# Fitting an antibody to a peptidase A1 surface

How can one binder suit a surface that mixes acidic, basic and greasy side chains with exposed backbone? Burying nonpolar groups is usually favourable, but polar groups that lose their water need new partners. This site, built from strands and loops, belongs to a peptidase A1 domain-containing protein from Opisthorchiidae.

Target sequence: MHSQGLITRRVFSFVFKRGGVDGTVIFGEFSKDQIRGRVHYVPLVHSSPTVTSWIVQVESITCEDGTSLVDNFSALLDTGSSRSYLPRILVDRLFSGVWAITSANGDIPCSAREEMPKLIVNLHRFHLSWLPKQYIVQLDTGLCQPGIQAIDPSVPVEAVLGLSFLRHSITVFDADSLRVGFAGIV

Starting antibody Fv, heavy and light chains: VH: QVQLLQGGAGLLKPSETLSLTCAVYGGLFKKLKLSWIRQPPGKGLEWIGEINAQGLTAYNPSLESRISISVDTSKNQVFLRVRFVTAADTAVYFCSGSYWDQETQSLVEIWGQGTMVTVSS VL: DIVMTQSPLSLPVTPGEPASISCRSSQSLEDFQGNTSFVWYLQKPGQAPHLLIYLVSKRASGVPGRFSGSGSGTDFTLKISRVEVEDVGVYYCMQYSPESDTFGQGTKLEIK

The two are predicted to dock like this:
């Protein structure tokens, strides 16, 4: 109840411990002890002071060698989604010809976590690395599945960046400044 | 070859609005990030701001209240407006654009020729 | 507000000799992933600036191998192993962040 006094600053953070599956929400300003380095902010798109949508512009997703897999789309940041849902062209280019990723069981060899490319998610004036060990999830069974799926065309957003992306940094949701920040996990 | 050509009036009185144009030729408009940079005579460079083809901007905080940068994608043009000019706004104004070139695996930056703007009393 | 401070501000050099320019930022430029958004520009007399070095140490296309960049955190250095007459001009360091870009004051390289 009294943590609600902090709501005059409409800021909260989603924090993961390194290697943890559970996220923690922190309201208001966070301690420097919980981050590594500074916070890097990008603006929200499709938001207003009265209606906040946690959507950012993704300028591109590229491989480390500069090869573009997809350009210019908006993405909803969704801490409630275990997977990320991205434009089909990216999914086809990233997983084409080698693996079965569309079935209900969609298993792929866990060796893919060592062989698939590092991705670069290019945002407004900032970029984030997305490693194969981060976007290929190992299940409790020991089997592996892609943490990226093609977005359903009926969904009213172009993409969703879920926990397969978000759990690898601290994400700051700033409704007052209409921006999202990214910081390193301690 | 991508080229940036600048236009706009170069002589202003105090309190007027500076308006400059940067036209992009030779393709790649949708991939460019365009910036405005100025240089007062005999002084260093100052970043004014940036815009991408989707219209997302970033502005120098010291100028933010007086500037706007906009894009007209139908004309492949970027515009700078600086309101309420003073003698301190006298400078050469540059536009620049950057993109990643996959063939060379490097960042490419292209600059306009510069426009001298003088604010007289 | 990240301030970039260059030294020296004036650098007379004899052709064929090495040159070194320092740039210090008021705070670390390294992000949490280890990337550093730092560039060097050269503005030759009467010209617009052009990109020399990006991401601390990567040469832009067409930049001769005698130019090299190094540094981390708050301290950065541009070196020219053997200065040539065409290297005359003003060298600027710059940082860029989501909020703003800021330039150093410039270092004027001149032939003695």

Numbering runs sequentially along each chain and follows no antibody scheme. Every structure and effect described here comes from computational prediction, and none is measured. Each trial alters the baseline, the best design so far.

## Trial 1: heavy Trp100 to Tyr; light Ser28 to Leu, Asp31 to Val

Problem: Heavy Trp100 rests on target Gly66. Light Asp31 meets target His40 and Phe126, while light Ser28 has no lasting partner. Would you expect these substitutions to destabilise the complex?

Solution: Yes, it is likely destabilised, so the baseline stays. The binder shifts, heavy Tyr100 meets target Ile35, and neither new light residue holds a contact. Losing the light Asp31 contacts may contribute.

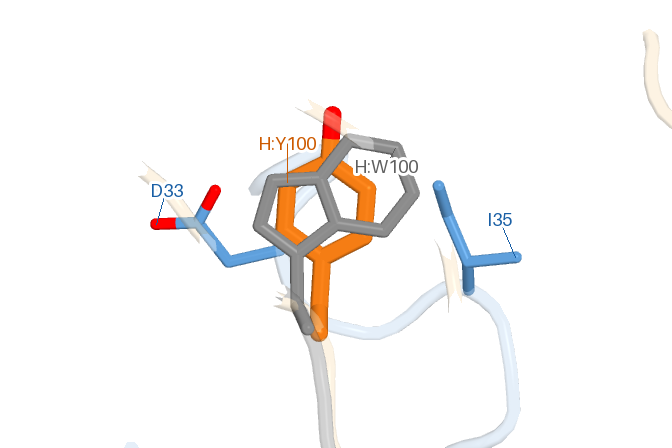
Heavy Trp100 (gray) to Tyr (orange) near target Asp33 and Ile35 (blue), with the old binder laid onto the new pose. Only one of the repeated predictions is pictured each time, with dashes for its possible hydrogen bonds; the text follows the consensus of the predictions, so the two can differ.

## Trial 2: light Ser97 to Asp, Asp101 to Tyr

Problem: Light Ser97 hydrogen-bonds through its backbone to target Arg125, which also forms a salt bridge with light Asp101. How would this variant fare?

Solution: Likely far worse than the baseline, which stands. No reliable binding arrangement emerges, plausibly because tyrosine cannot replace the charge that pairs with the arginine.

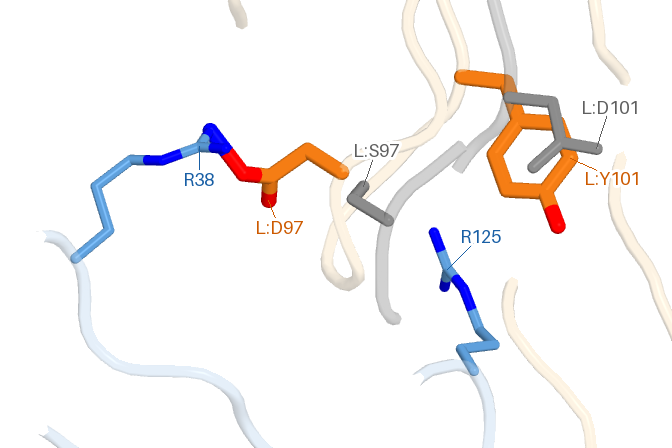
Light Ser97 to Asp and Asp101 to Tyr, with target Arg38 and Arg125.

## Trial 3: heavy Leu56 to Arg; light Phe32 to Tyr, Ser97 to Asp

Problem: Heavy Leu56 touches target Val45, Gln57 and His124. Light Phe32 nestles among target His40, Phe126, Leu128 and Phe182, and light Ser97 bonds to target Arg125. Is the variant better, worse or tied?

Solution: It is predicted to be far worse and is dropped. Its placement is uncertain, but adding polar groups at closely packed positions may be costly.

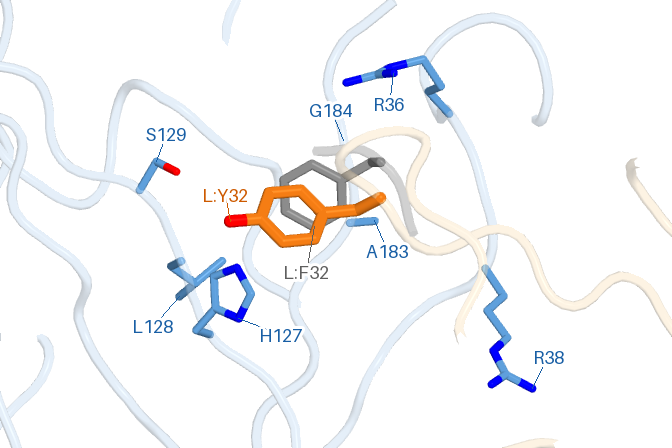
Light Phe32 to Tyr, with target Arg36, Leu128 and Ala183.

## Trial 4: light Asp31 to Val, Phe32 to Gly

Problem: Both light residues touch target His40 and Phe126, and the phenylalanine's backbone bonds to target Arg36. Do these substitutions reduce binding?

Solution: Yes, predicted binding falls sharply, and the baseline is kept. No dependable pose is found. Glycine probably leaves the phenylalanine's pocket empty and loosens the loop.

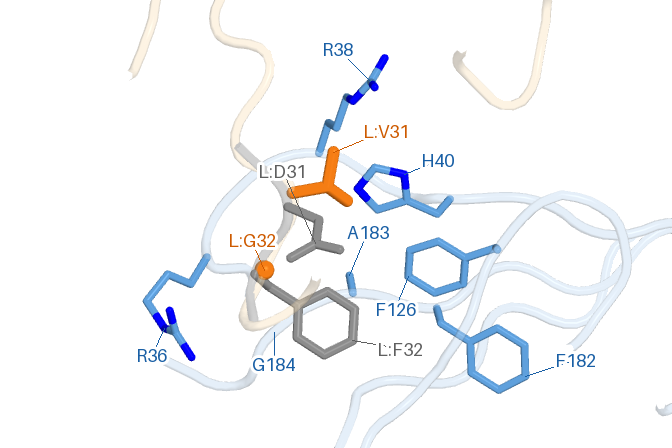
Light Phe32 to Gly and Asp31 to Val, laid onto the earlier pose near target His40, Phe126 and Phe182.

## Trial 5: heavy Trp100 to Tyr, Gln102 to Glu; light Lys58 to Ile

Problem: Heavy Trp100 touches target Gly66, whose backbone bonds to heavy Gln102. Light Lys58 has no regular contact. Should these substitutions go into affinity maturation?

Solution: They are optional, since predicted binding is about the same, and the baseline stays. Heavy Tyr100 lies along target Gly66 to Ser68, heavy Glu102 pairs with target Arg93, and light Ile58 touches target Asp65. Contacts lost by light Asp31 and Gln33 may offset these gains.

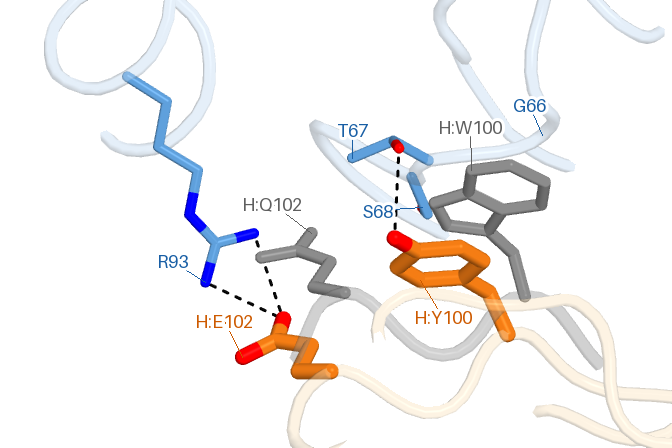
Heavy Trp100 to Tyr and Gln102 to Glu near target Gly66 and Arg93, with the old binder laid onto the new pose.

## Trial 6: heavy Trp100 to Tyr, Gln105 to Lys

Problem: Heavy Trp100 sits against target Gly66, and heavy Gln105 grazes target Asp65. How do these substitutions affect recognition?

Solution: Predicted recognition improves, and both enter the baseline. Heavy Tyr100 hydrogen-bonds to the backbone of target Asp65, while heavy Lys105 forms a salt bridge with its side chain. Either polar match could explain the gain.

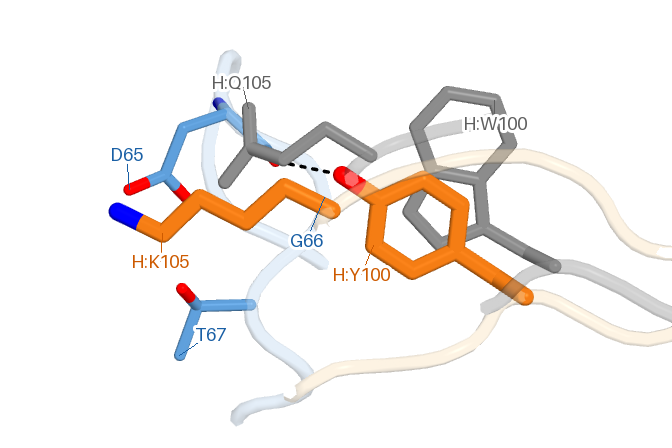
Heavy Trp100 to Tyr and Gln105 to Lys, with target Asp65, Gly66 and Thr67.

## Trial 7: heavy Lys33 to Ile; light Gln33 to Asp, Pro98 to Glu

Problem: Heavy Lys33 pairs with target Glu59. Light Gln33 bonds to the backbone of target His127 and Ser129, and light Pro98 touches target His40, Arg125 and Phe126. Would you expect a less stable complex?

Solution: Yes, likely much less stable, so the baseline holds. The variant has no clear pose. Isoleucine cannot form a salt bridge, and aspartate cannot donate glutamine's hydrogen bonds, so either loss may matter.

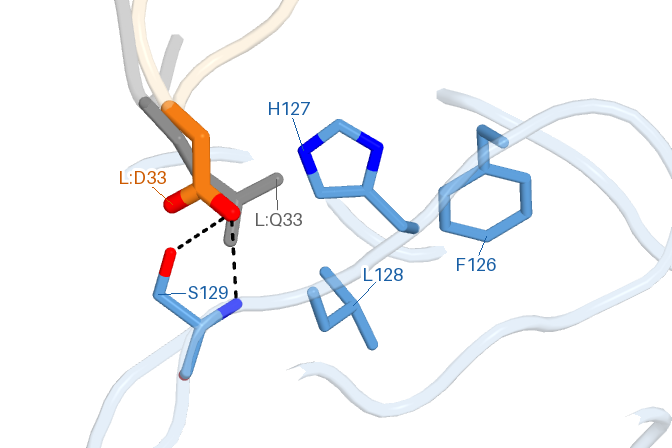
Light Gln33 to Asp, with target His127, Leu128 and Ser129.

## Trial 8: heavy Asn52 to His; light Phe32 to Leu

Problem: Heavy Asn52 bonds to target Glu59, and light Phe32 fills the pocket beside target Phe126. How would a binder with these replacements compare?

Solution: It would likely fare far worse, and it is discarded. Its contacts cannot be assigned reliably. Leucine may fill the pocket less well than a flat ring, though the bulkier histidine could also be responsible.

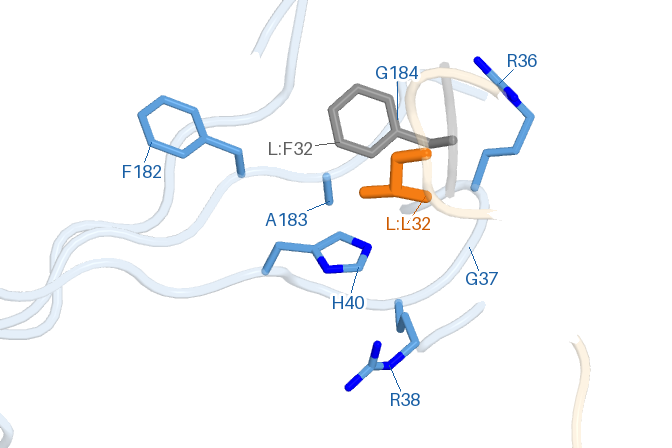
Light Phe32 to Leu, laid onto the earlier pose near target Arg36, His40 and Phe182.

## Trial 9: heavy Ala58 to Ile, Tyr100 to Trp

Problem: Heavy Ala58 touches target Arg125, and heavy Tyr100 bonds to target Asp65. Would you tag this variant better, worse or tied?

Solution: Far worse, by prediction, so neither substitution is kept. Heavy Ile58 reaches target His124 and Arg125, but heavy Trp100 loses the hydrogen bond. Heavy Trp47, Asn52 and Gln54 also lose contacts, suggesting that the larger isoleucine displaces its neighbours.

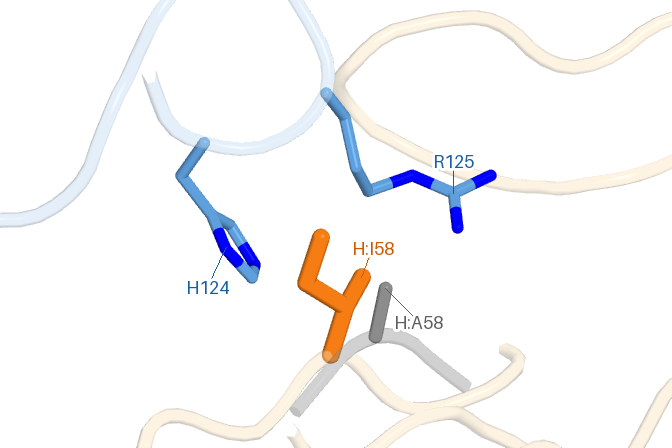
Heavy Ala58 to Ile, with target His124 and Arg125.

## Trial 10: heavy Gln54 to Leu; light Asp31 to Asn

Problem: Heavy Gln54 touches target Gln57 and bonds to target Asn72. Light Asp31 leans on target Phe126. Does this pair of substitutions weaken binding?

Solution: Yes, modelled binding is much weaker, leaving the baseline unchanged. No convincing pose remains. Removing the glutamine's hydrogen bond or the aspartate's charge could be the cause.

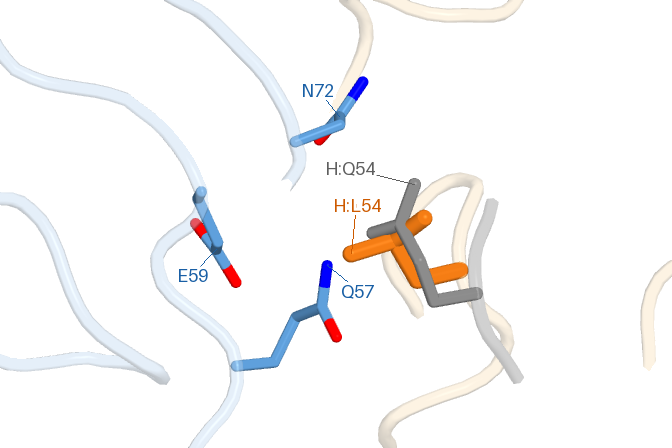
Heavy Gln54 to Leu, with target Gln57, Glu59 and Asn72.

## Trial 11: light Phe38 to Leu, Pro98 to Asp

Problem: Light Phe38 has no persistent target contact, while light Pro98 lies against target His40, Arg125 and Phe126. Do these substitutions belong in affinity maturation?

Solution: Yes, they boost predicted binding, and both join the baseline. Light Asp98 forms a salt bridge with target Arg38, hydrogen-bonds to target His40 and the Tyr41 backbone, and retains a backbone bond to target Arg125. An acid probably suits this basic patch, although light Leu38, still without a contact, could help indirectly.

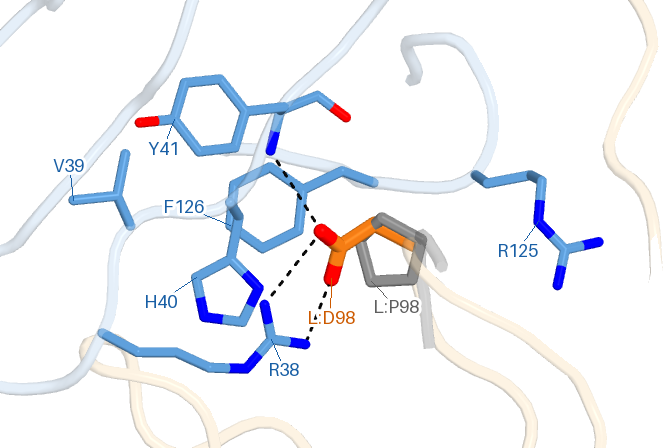
Light Pro98 to Asp, with target Arg38, His40, Tyr41 and Arg125.

## Trial 12: heavy Asn52 to Leu, Tyr100 to Phe; light Ser97 to Gly

Problem: Heavy Asn52 now only brushes target Glu59 and His124. Heavy Tyr100 bonds to target Asp65, and light Ser97 to target Arg125. What happens to recognition?

Solution: Predicted recognition suffers greatly, and the baseline stays. The pose is unresolved. Phenylalanine lacks tyrosine's hydroxyl, leucine cannot bond to an acid, and glycine adds flexibility, so all three may contribute.

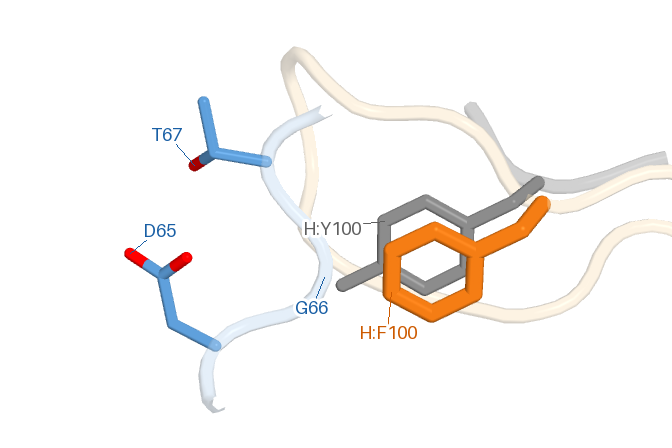
Heavy Tyr100 to Phe, laid onto the earlier pose near target Asp65 and Gly66.

## Trial 13: heavy Asn52 to Lys, Leu56 to Thr, Ala58 to Leu

Problem: Heavy Asn52 skims target Glu59, heavy Leu56 touches target Pro43, Gln57 and His124, and heavy Ala58 meets target Arg125. Would these substitutions destabilise the complex?

Solution: Yes, likely severely, so none is retained. The binder cannot be placed with confidence. Threonine may offer too little packing, while leucine may crowd the target arginine.

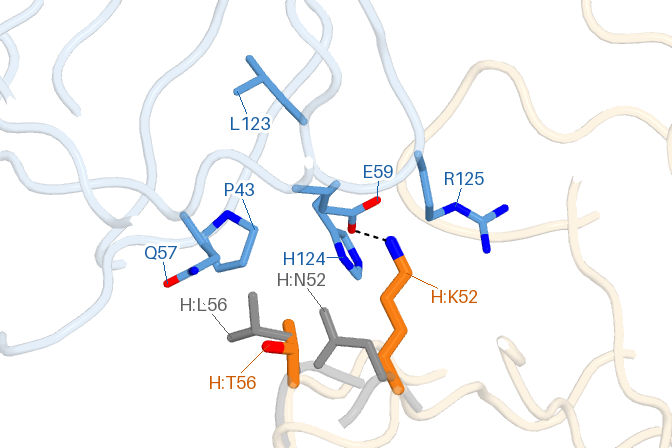
Heavy Leu56 to Thr and Asn52 to Lys, with target Pro43, Glu59 and His124.

## Trial 14: heavy Gln102 to Glu, Lys105 to Leu; light Tyr96 to Gln

Problem: Heavy Gln102 bonds to the backbone of target Gly66 and Ser68, and heavy Lys105 pairs with target Asp65. Light Tyr96 has no stable contact. How would this variant fare?

Solution: Likely better, and it becomes the baseline. Heavy Glu102 keeps the bond to target Ser68, while heavy Leu105 only grazes target Asp65 and Thr67. Light Gln96 makes no lasting contact, but light Ser100 gains a backbone bond to target Arg125. The loops may settle more favourably, though the contacts do not clearly explain the gain.

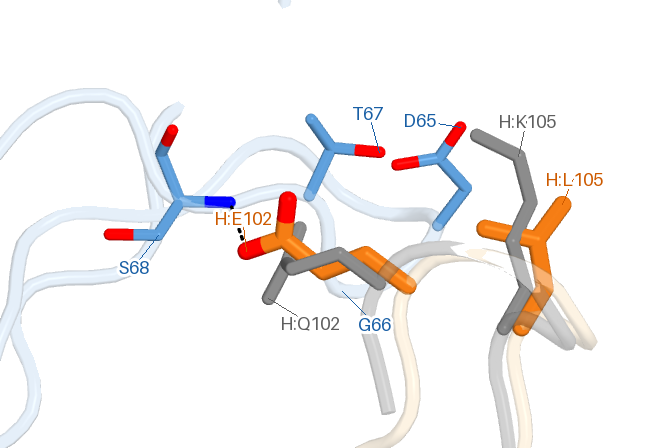
Heavy Gln102 to Glu and Lys105 to Leu, with target Asp65, Thr67 and Ser68.

## Trial 15: heavy Tyr100 to Asn; light Gln33 to Leu

Problem: Both residues bond to target backbone, heavy Tyr100 at Asp65 and light Gln33 at His127 and Ser129. Is this variant better, worse or tied?

Solution: It is computed to be far worse and is set aside. Light Leu33 still touches target Leu128 but loses the hydrogen bonds. Heavy Asn100 moves to target Ser68 and Asp71. Heavy Glu102 pairs with target Arg93 but also nears Asp71, so repulsion and lost backbone bonds may outweigh the new contacts.

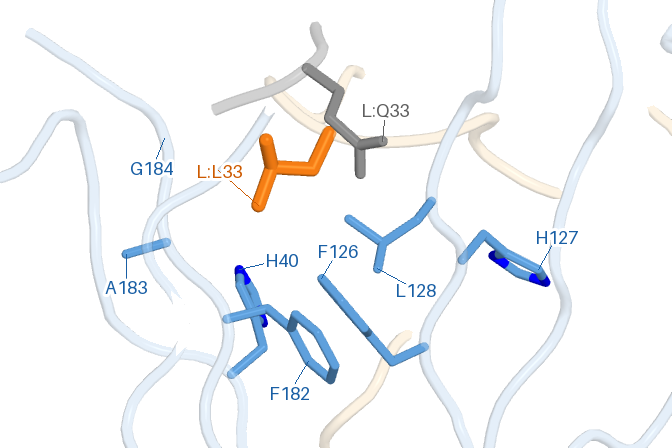
Light Gln33 to Leu, with target Phe126, His127 and Leu128.

## Trial 16: heavy Leu105 to Met; light Phe32 to Ile, Ser97 to Ile

Problem: Heavy Leu105 brushes target Asp65 and Thr67, light Phe32 occupies its pocket, and light Ser97 bonds to target Arg125. Do these substitutions reduce binding?

Solution: Yes, expected binding drops steeply, and the baseline stands. No trustworthy pose results. Branched isoleucine may fit the pocket poorly or strain the backbone at light position 97.

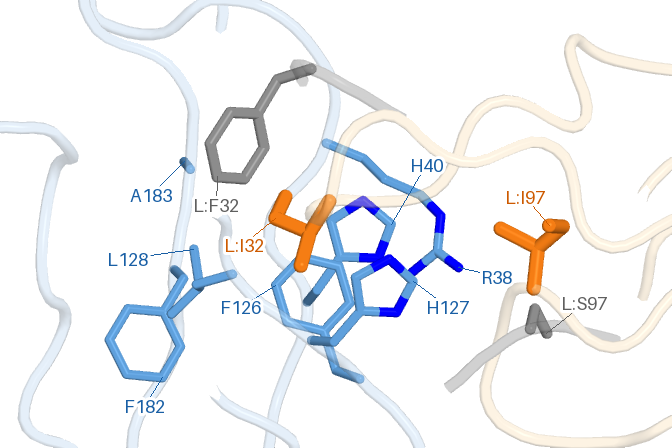
Light Phe32 to Ile and Ser97 to Ile, laid onto the earlier pose near target His40, Phe126 and Phe182.

## What this target wants

The overall best design comes from trial 14 and is predicted to bind far better than the start, with a confidently modelled interface. It carries heavy Tyr100, Glu102 and Leu105, with light Leu38, Gln96 and Asp98.

Final sequences: VH: QVQLLQGGAGLLKPSETLSLTCAVYGGLFKKLKLSWIRQPPGKGLEWIGEINAQGLTAYNPSLESRISISVDTSKNQVFLRVRFVTAADTAVYFCSGSYYDEETLSLVEIWGQGTMVTVSS VL: DIVMTQSPLSLPVTPGEPASISCRSSQSLEDFQGNTSLVWYLQKPGQAPHLLIYLVSKRASGVPGRFSGSGSGTDFTLKISRVEVEDVGVYYCMQQSDESDTFGQGTKLEIK

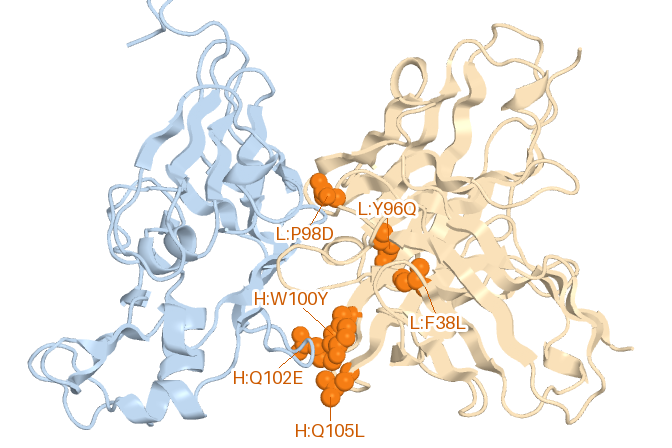
The final complex, with the target pale blue, the binder pale orange and side chains that differ from the start as orange spheres.

Because substitutions always come in groups, individual preferences remain inferences. The predictions favour acids facing the target's arginines: heavy Glu50 and light Asp101 at Arg125, and light Asp98 and Glu99 at Arg38. Around target Arg125, they also favour keeping heavy Trp47, a small heavy Ala58 and the backbone bond from light Ser97.

For packing, they favour aromatic light Phe32 among target Phe126, Leu128 and Phe182, and nonpolar heavy Leu56 against target Pro43 and Val45. For hydrogen bonds, they favour tyrosine at heavy 100 and amides at light 33, heavy 52 and heavy 54. A positive charge at heavy 105 appears dispensable.

They disfavour combinations that replace light Phe32, Asp31 or Ser97, enlarge heavy Ala58, or strip away these hydrogen-bonding groups.